User: The target is ribonuclease VapC from Thiomonas arsenitoxydans.

Target sequence: MVDSSAWLEYFADGPSAEHFAPIIEKPEALLVPTITLFEVFKRVAVQRDENDAIACVAVMQQGEVVPIDAARALQAAKLSLKHRLPTADSLIYATAQQAGAELWTQNADFEGLPGVRHFSKARI

Starting binder: MVEVSEEDFERVERLAERVFEYLRERGEYAESRSMLEIIARMSDRASKLRSQLIFARYYARRILRREGEEPPLRDVAREVKELMRKYFRQ

This is the structural model for those sequences.
């Protein structure tokens, strides 16, 4: 899995995009939580336009889209309290934990958590 | 917002066409058909150019990872990266 920070870096072809490209460009093994679709669509629509956002989420949907059920939402609430995670981050982390998937991110909120592969944001 | 030059618009169309033609010849066109439909509905040239770059980069690099080096697609990936620097301001 990747979080929205990784997707946005990839679509912008930013300095850290090559950290995330190996997992993003193998969609057959990629889980995509629906909250990540929401975050990427909204950010790209604001920064560019809705057509760009549609294109980005079309790429994301080549992976396996994973909805948030009640059990996952409650697990996310527990993880949010335990690790002081914002709501969206806790939903993403709960999805990764439930699937036994490693989470790749450049978001510092995840740094040091079990099952997370954190990449420092590259400086230009 | 960067102004789309006619030369760059045509260049991006050719790069995207090379990637999608490669997929068609190998029987993989169905995966990319929905992307072509999304592009075809766009009337805005800047959005069309940027979306073509996103899709061309993604599919060319997926193919290169799966099959190793192929000079035509490696050149496509390089040219797409150069154009993305111009049109994807961060």
């Amino acid at each position: 899995m990747v979080d929205s920070s990784a997707w946005l870096e990839y679509f912008a072809d930013g300095p850290s995009a090559e950290h995330f490209a190996p997992i993003i460009e193998k969609p057959e093994a990629l889980l995509v939580p629906t909250i990540t679709l929401f975050e990427v669509f909204k950010r790209v629509a604001v920064q560019r336009d809705e057509n760009d956002a549609i294109a980005c989420v079309a790429v994301m949907q080549q992976g396996e889209v994973v909805p948030i059920d009640a059990a996952r939402a409650l697990q996310a609430a527990k993880l949010s309290l335990k690790h002081r995670l914002p709501t969206a981050d806790s939903l993403i982390y709960a999805t990764a934990q439930q699937a036994g998937a490693e989470l790749w991110t450049q978001n510092a909120d995840f740094e040091g958590l079990p099952g997370v592969r954190h990449f420092s944001k590259a400086r230009i | 917002m960067v102004e789309v030059s006619e030369e760059d618009f045509e260049r991006v169309e050719r790069l995207a066409e090379r990637v999608f033609e490669y997929l068609r010849e190998r029987g993989e066109y169905a995966e990319s058909r929905s992307m072509l439909e999304i592009i075809a509905r766009m009337s805005d040239r800047a959005s069309k150019l940027r979306s073509q770059l996103i899709f061309a980069r993604y599919y060319a690099r997926r193919i290169l990872r799966r099959e190793g080096e192929e000079p035509p697609l490696r050149d496509v990936a390089r040219e797409v990266k150069e154009l993305m620097r111009k049109y994807f301001r961060q």

Advisor: All structures and binding outcomes here are computed predictions, not measurements.

User: Binder Tyr58 rests against the target's Tyr10, Glu25, Val59 and Gln62. Verdict on Tyr58 to Phe?

Advisor: Predicted to be neutral, so the template, the best design so far, stays. Phe loses Glu25 but keeps the other contacts, suggesting the ring matters more than the hydroxyl.

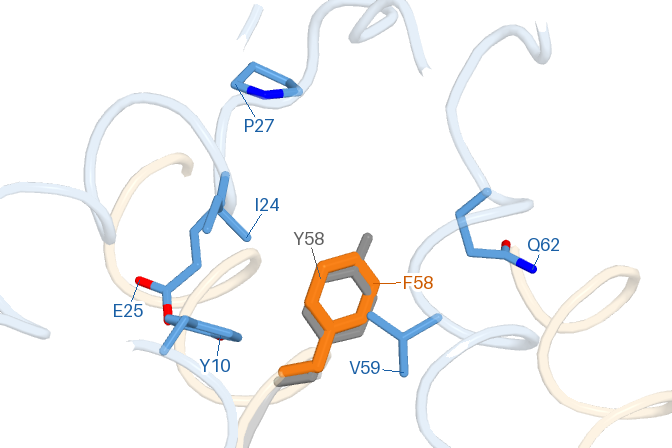
Tyr58 to Phe near target Tyr10, Glu25, Val59 and Gln62, with the old side chain gray, the new one orange and target residues blue. Dashes in these pictures mark polar contacts in a single prediction; the description keeps to bonds found in a majority of the models.

User: Binder Glu31 grazes target Gln62. How does Glu31 to Ile affect recognition?

Advisor: Predicted recognition improves, and Ile31 joins the template. Ile also only grazes Gln62, so its own contact explains little. Elsewhere, binder Ser47, Tyr58 and Tyr59 gain contacts while Met35 and Arg62 lose some, perhaps reflecting a shifted fit.

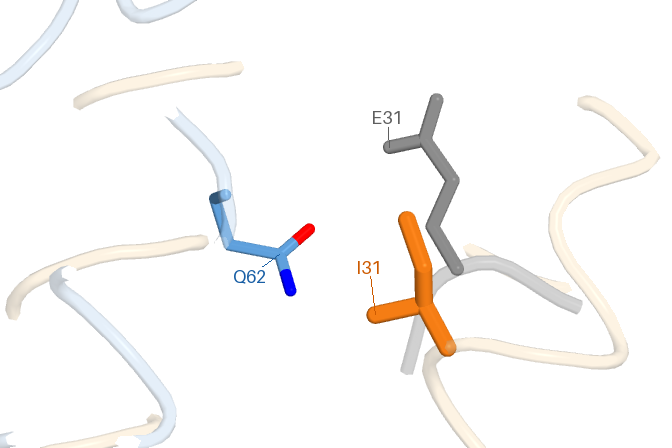
Glu31 to Ile beside target Gln62.

User: Binder Ser51 brushes target Asn51 and Ala55, Arg65 forms a salt bridge with target Glu25, and Phe88 meets target Arg48. With Ser51 to Tyr, Arg65 to Lys and Phe88 to Gln, which way would binding move?

Advisor: Sharply downward, most likely, with no reliable bound arrangement predicted. Tyr may crowd a tight spot, but no substitution can be singled out.

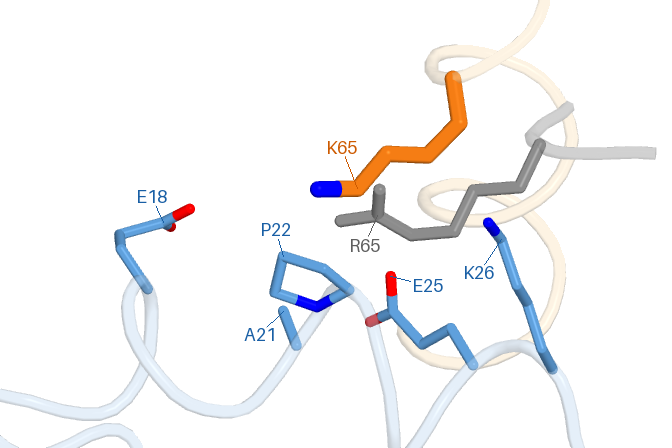
Arg65 to Lys near target Pro22, Glu25 and Lys26.

User: Binder Ser47 hydrogen-bonds to target Asn51, Arg65 pairs with target Glu25, and Met84 skims target Phe11 and Asp13. Rate changing all three to Gln for affinity.

Advisor: Strongly negative, most likely. The binder finds no dependable placement. Losing the Arg65 charge could contribute, though the effects are entangled.

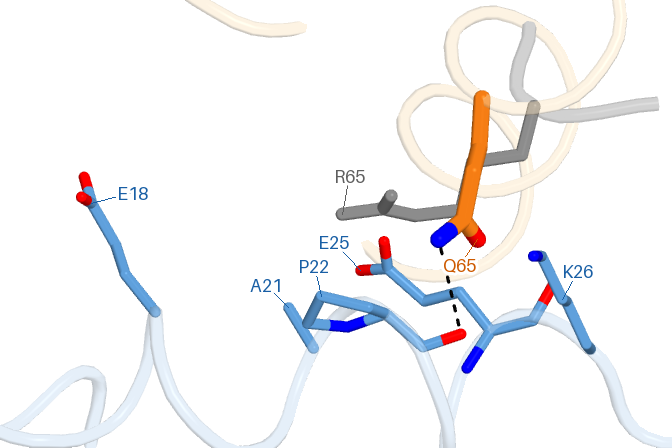
Arg65 to Gln near target Pro22, Glu25 and Lys26.

User: Binder Arg61 bridges to target Glu18 and Glu25, while Arg66 has no lasting contact. Verdict on Arg61 to Gln with Arg66 to Asp?

Advisor: Very detrimental in the prediction, leaving the docking uncertain. Together they remove positive charge and add negative charge opposite an acidic surface, a plausible cause.

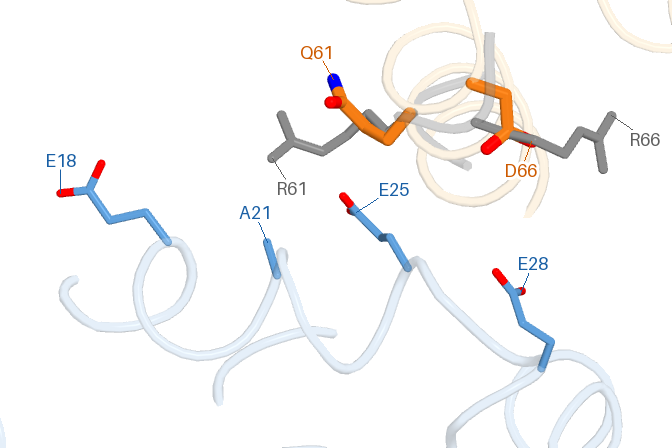
Arg61 to Gln and Arg66 to Asp, with target Glu18, Glu25 and Glu28.

User: Binder Arg65 lies against target Pro22 and Lys26 as well as bridging to Glu25. What does Arg65 to Gln alone do to recognition?

Advisor: Predicted recognition suffers. Gln keeps only the Lys26 contact, and a new bridge from binder Arg62 to target Glu28 does not compensate. The position seems to need Arg's reach and charge.

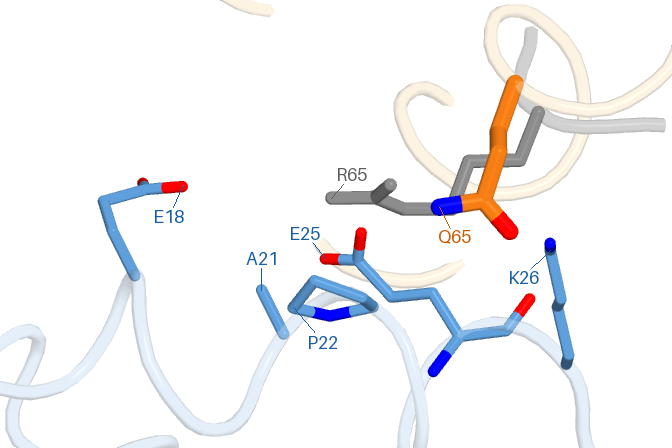
Arg65 to Gln with target Pro22, Glu25 and Lys26.

User: Binder Met42 touches target Asn51, Lys81 bridges to target Asp13, and Phe88 meets target Arg48. Where would Met42 to Trp, Lys81 to Ala and Phe88 to Met take binding?

Advisor: Far downward, most likely. Trp adds target Ile54 and Ala55, and Met88 makes a backbone hydrogen bond to Arg48, but Ala81 cannot keep the salt bridge. That loss, or Trp's bulk, may outweigh the additions.

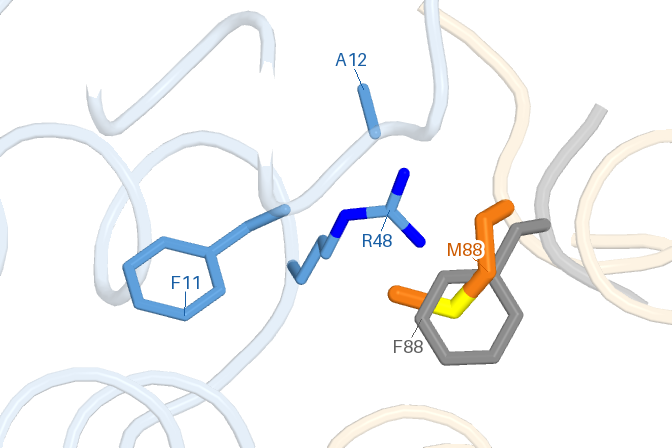
Phe88 to Met near target Phe11, Ala12 and Arg48.

User: Rate Phe88 to Ile alone, at that same contact with target Arg48.

Advisor: Positive for affinity, most likely, and the template takes it. Ile nestles against target Ala12 and makes a backbone hydrogen bond to Arg48, while binder Arg89 settles against target Asp13. The smaller side chain may let this end of the binder sit closer.

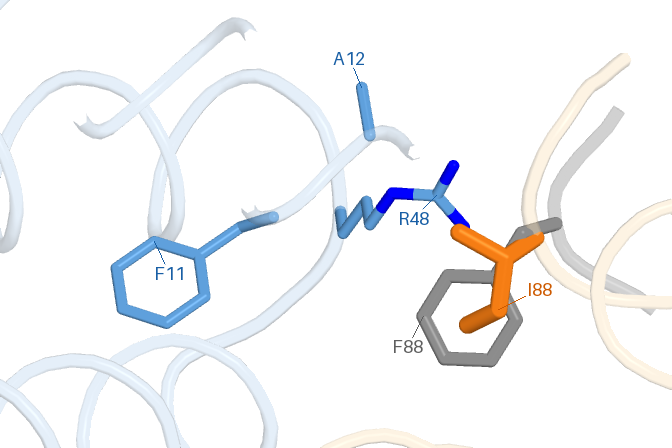
Phe88 to Ile near target Phe11, Ala12 and Arg48.

User: Binder Met42 touches target Asn51, while Ser34 and Glu82 have no steady partners. Verdict on Ser34 to Glu, Met42 to Ile and Glu82 to Arg?

Advisor: Predicted to be highly detrimental, with no trustworthy complex. The old contacts do not explain why.

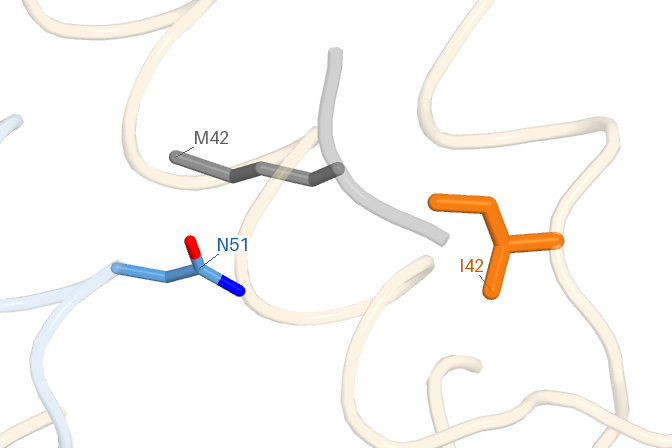
Met42 to Ile beside target Asn51, overlaid on the template's pose.

User: Binder Ser51 brushes target Asn51, Asp52 and Ala55, and Arg89 hydrogen-bonds to the backbone of target Asp13. How do Ser51 to Ala and Arg89 to Asn affect recognition?

Advisor: Predicted recognition improves, and both are carried forward. Asn hydrogen-bonds to the backbone of target Ala12 and Asp13, while Ala51 just skims Ala55. Binder Asp44 also leaves the like-charged target Asp49. A short amide may suit that backbone, and Ala favors a helix, but the credit cannot be divided.

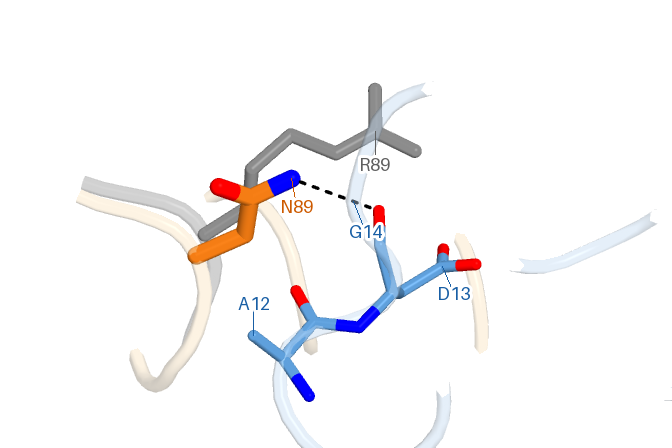
Arg89 to Asn with target Ala12, Asp13 and Gly14.

User: Binder Met42 still touches target Asn51. If the template acquires only Met42 to Ile, where does binding go?

Advisor: Probably nowhere, so the template stands. Ile keeps that contact, and binder Ser47 swaps its hydrogen bond from target Asn51 to Asp49. This tolerance suggests the earlier collapse involved Glu34 or Arg82.

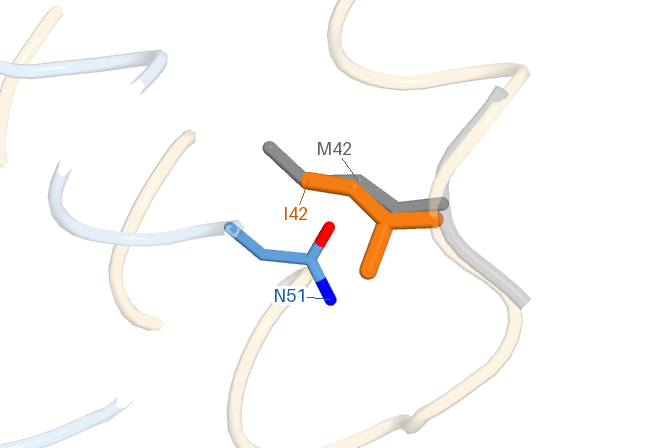
Met42 to Ile beside target Asn51.

User: Binder Arg62 leans on target Pro27. Rate Arg62 to Glu for affinity.

Advisor: Strongly negative, most likely, and no convincing complex forms. The new carboxylate would lie near target Glu25 and Glu28, so repulsion is a reasonable inference.

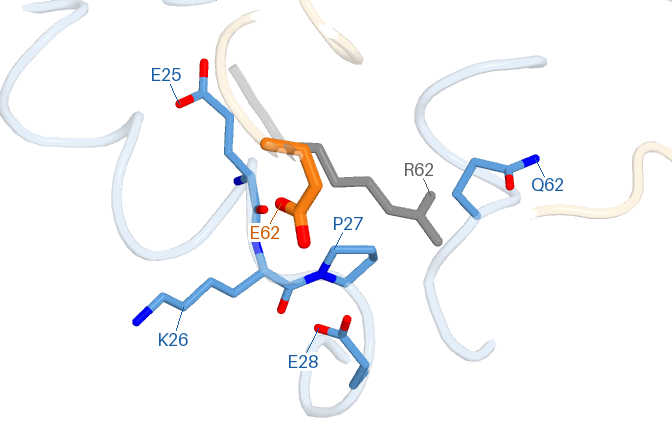
Arg62 to Glu overlaid on the template's pose, near target Glu25, Pro27 and Glu28.

User: Binder Met35 grazes target Ala58, Arg62 leans on target Pro27, and Glu70 has no stable contact. Verdict on Met35 to Phe, Arg62 to Val and Glu70 to Thr?

Advisor: Neutral in the prediction, so none is kept. Phe covers target Ala58 and Gln62, Val meets Glu25 and Pro27, and Thr stays unengaged. Binder Arg66 gains a bridge to target Glu28. Binder position 62 apparently can do without positive charge.

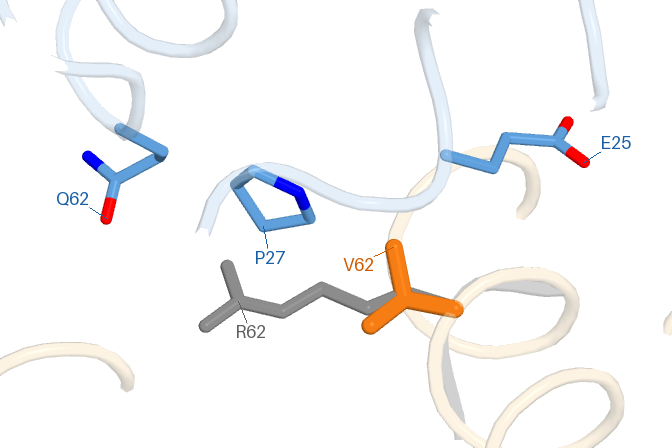
Arg62 to Val with target Glu25, Pro27 and Gln62.

User: Binder Met42 touches target Asn51, Tyr59 hydrogen-bonds to target Gln62, and Arg62 meets target Pro27. What do Met42 to Ile, Tyr59 to Phe and Arg62 to Val do to recognition?

Advisor: Predicted recognition improves, and all three enter the template. Ile keeps Asn51, Phe rests on Gln62 without the hydrogen bond, and Val adds Glu25. Since Ile42 alone is neutral, better nonpolar packing by Phe59 and Val62 is plausible, though neither is isolated.

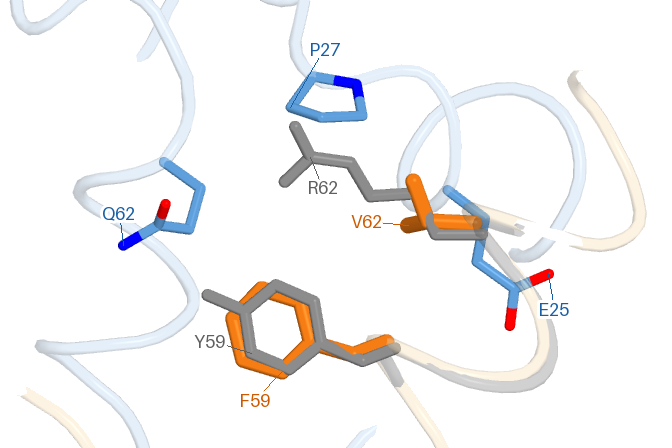
Arg62 to Val and Tyr59 to Phe, with target Glu25, Pro27 and Gln62.

User: Binder Met35 contacts target Ala58, Ile54 contacts target Phe11, and Lys81 bridges to target Asp13. Which way would Met35 to Gln, Ile54 to Met and Lys81 to Asp move binding?

Advisor: Steeply downward, most likely. Met54 adds target Ala55 and Cys56, but Gln35 and Asp81 disengage, and binder Arg57 loses its hydrogen bond to the backbone of target Tyr10. Charge reversal near Asp13 is one suspect.

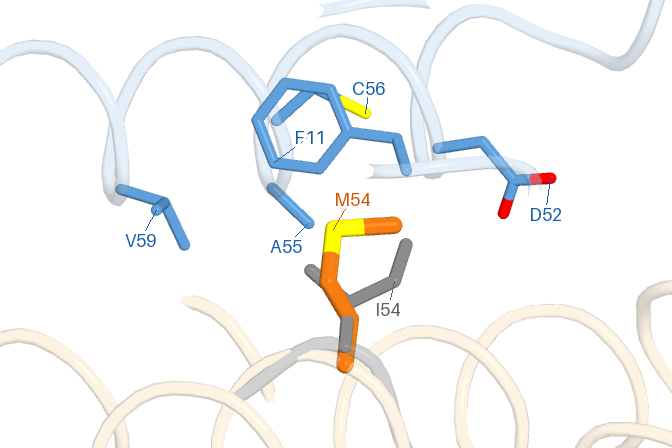
Ile54 to Met near target Phe11, Ala55 and Cys56.

User: Binder Tyr58 spans target Tyr10, Ile24, Glu25, Val59 and Gln62. Binder Arg66 bridges to target Glu28, and Ile88 meets target Ala12 and Arg48. Rate Tyr58 to Leu, Arg66 to Lys and Ile88 to Phe.

Advisor: Very negative for affinity, most likely, with no well-defined binding mode. Leu may underfill the ring's site, and Phe88 undoes an earlier gain, but their shares are unknown.

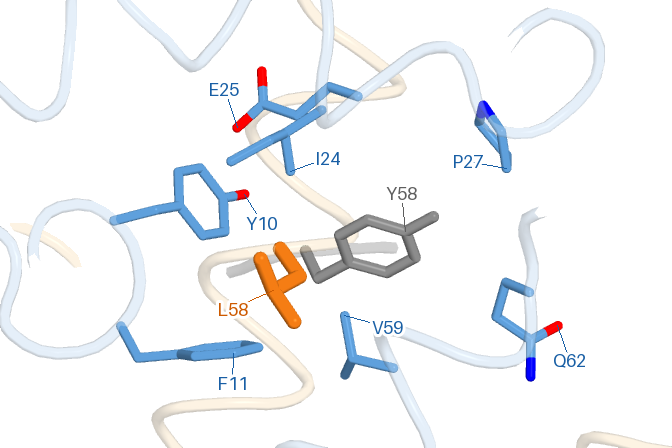
Tyr58 to Leu overlaid on the template's pose, near target Tyr10, Ile24 and Val59.

User: Binder Met35 touches target Ala58, while Arg65 touches target Pro22 and bridges to Glu25. Verdict on changing both to Phe?

Advisor: Predicted to be detrimental. Phe35 adds target Val59 and Gln62, while Phe65 touches only Glu25. As with Gln65, the missing salt bridge is a likely cause.

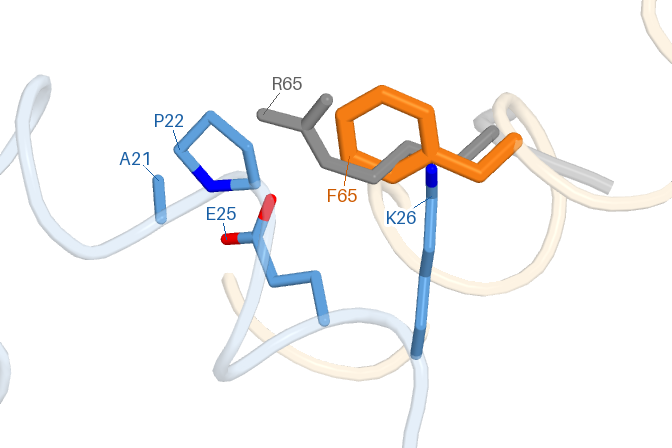
Arg65 to Phe near target Pro22, Glu25 and Lys26.

User: How does Met35 to Phe alone, at that contact with target Ala58, affect recognition?

Advisor: Predicted recognition looks essentially the same, and the template stays. Phe reaches target Val59 and Gln62, but binder Phe55 loses Ala58, perhaps an even trade. This points to Phe65 as the problem in the previous candidate.

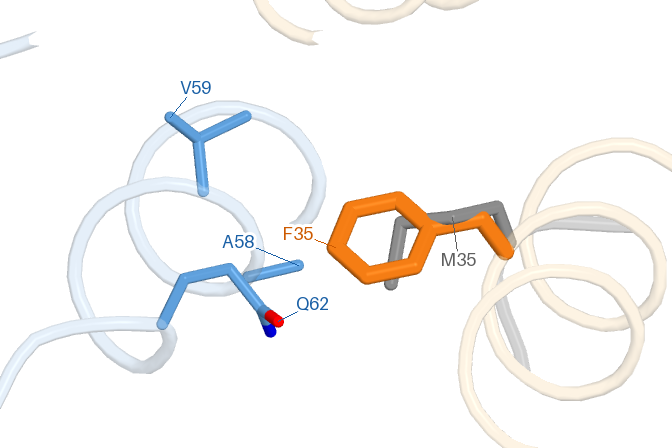
Met35 to Phe with target Ala58, Val59 and Gln62.

User: Which design is best overall, and what does this target want?

Advisor: The best carries Ile31, Ile42, Ala51, Phe59, Val62, Ile88 and Asn89, and is predicted to bind far better than the start.

Final binder: MVEVSEEDFERVERLAERVFEYLRERGEYAISRSMLEIIARISDRASKLRAQLIFARYFARVILRREGEEPPLRDVAREVKELMRKYINQ

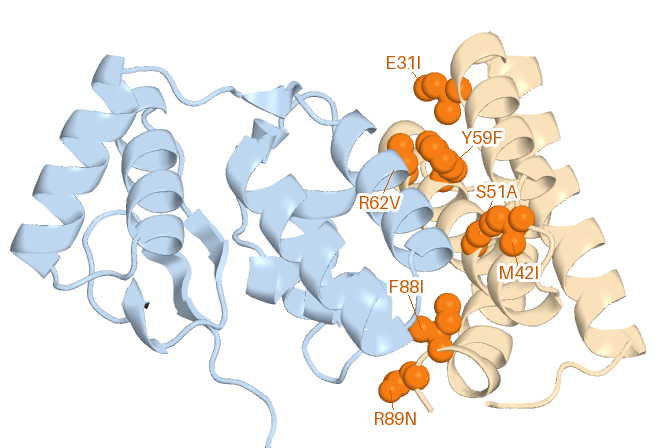
The final complex, with the target pale blue, the binder pale orange and changed side chains as orange spheres.

The predictions favor a nonpolar center on the binder's third helix: Ile54 against target Phe11, Phe55 against target Ala55, Ala58 and Val59, and an aromatic ring at 58 against target Tyr10. Phe59 and Val62 extend it toward target Gln62 and Pro27.

Around that center, they favor positive charges facing the target's acids: binder Arg50 with Asp49 and Asp52, Arg57 and Lys81 with Asp13, Arg61 with Glu18 and Glu25, Arg65 with Glu25, and Arg66 with Glu28. Of these, only Arg65 is tested alone. Near target Ala12, they favor the compact Ile88 and, less certainly, Asn89.

They disfavor replacing binder Arg65 with an uncharged residue or placing Glu at 62. Acids at 66 and 81 and bulky rings at 42 and 51 are suspect, though seen only in combinations. Extra contact alone, as with Phe35, brings no predicted gain.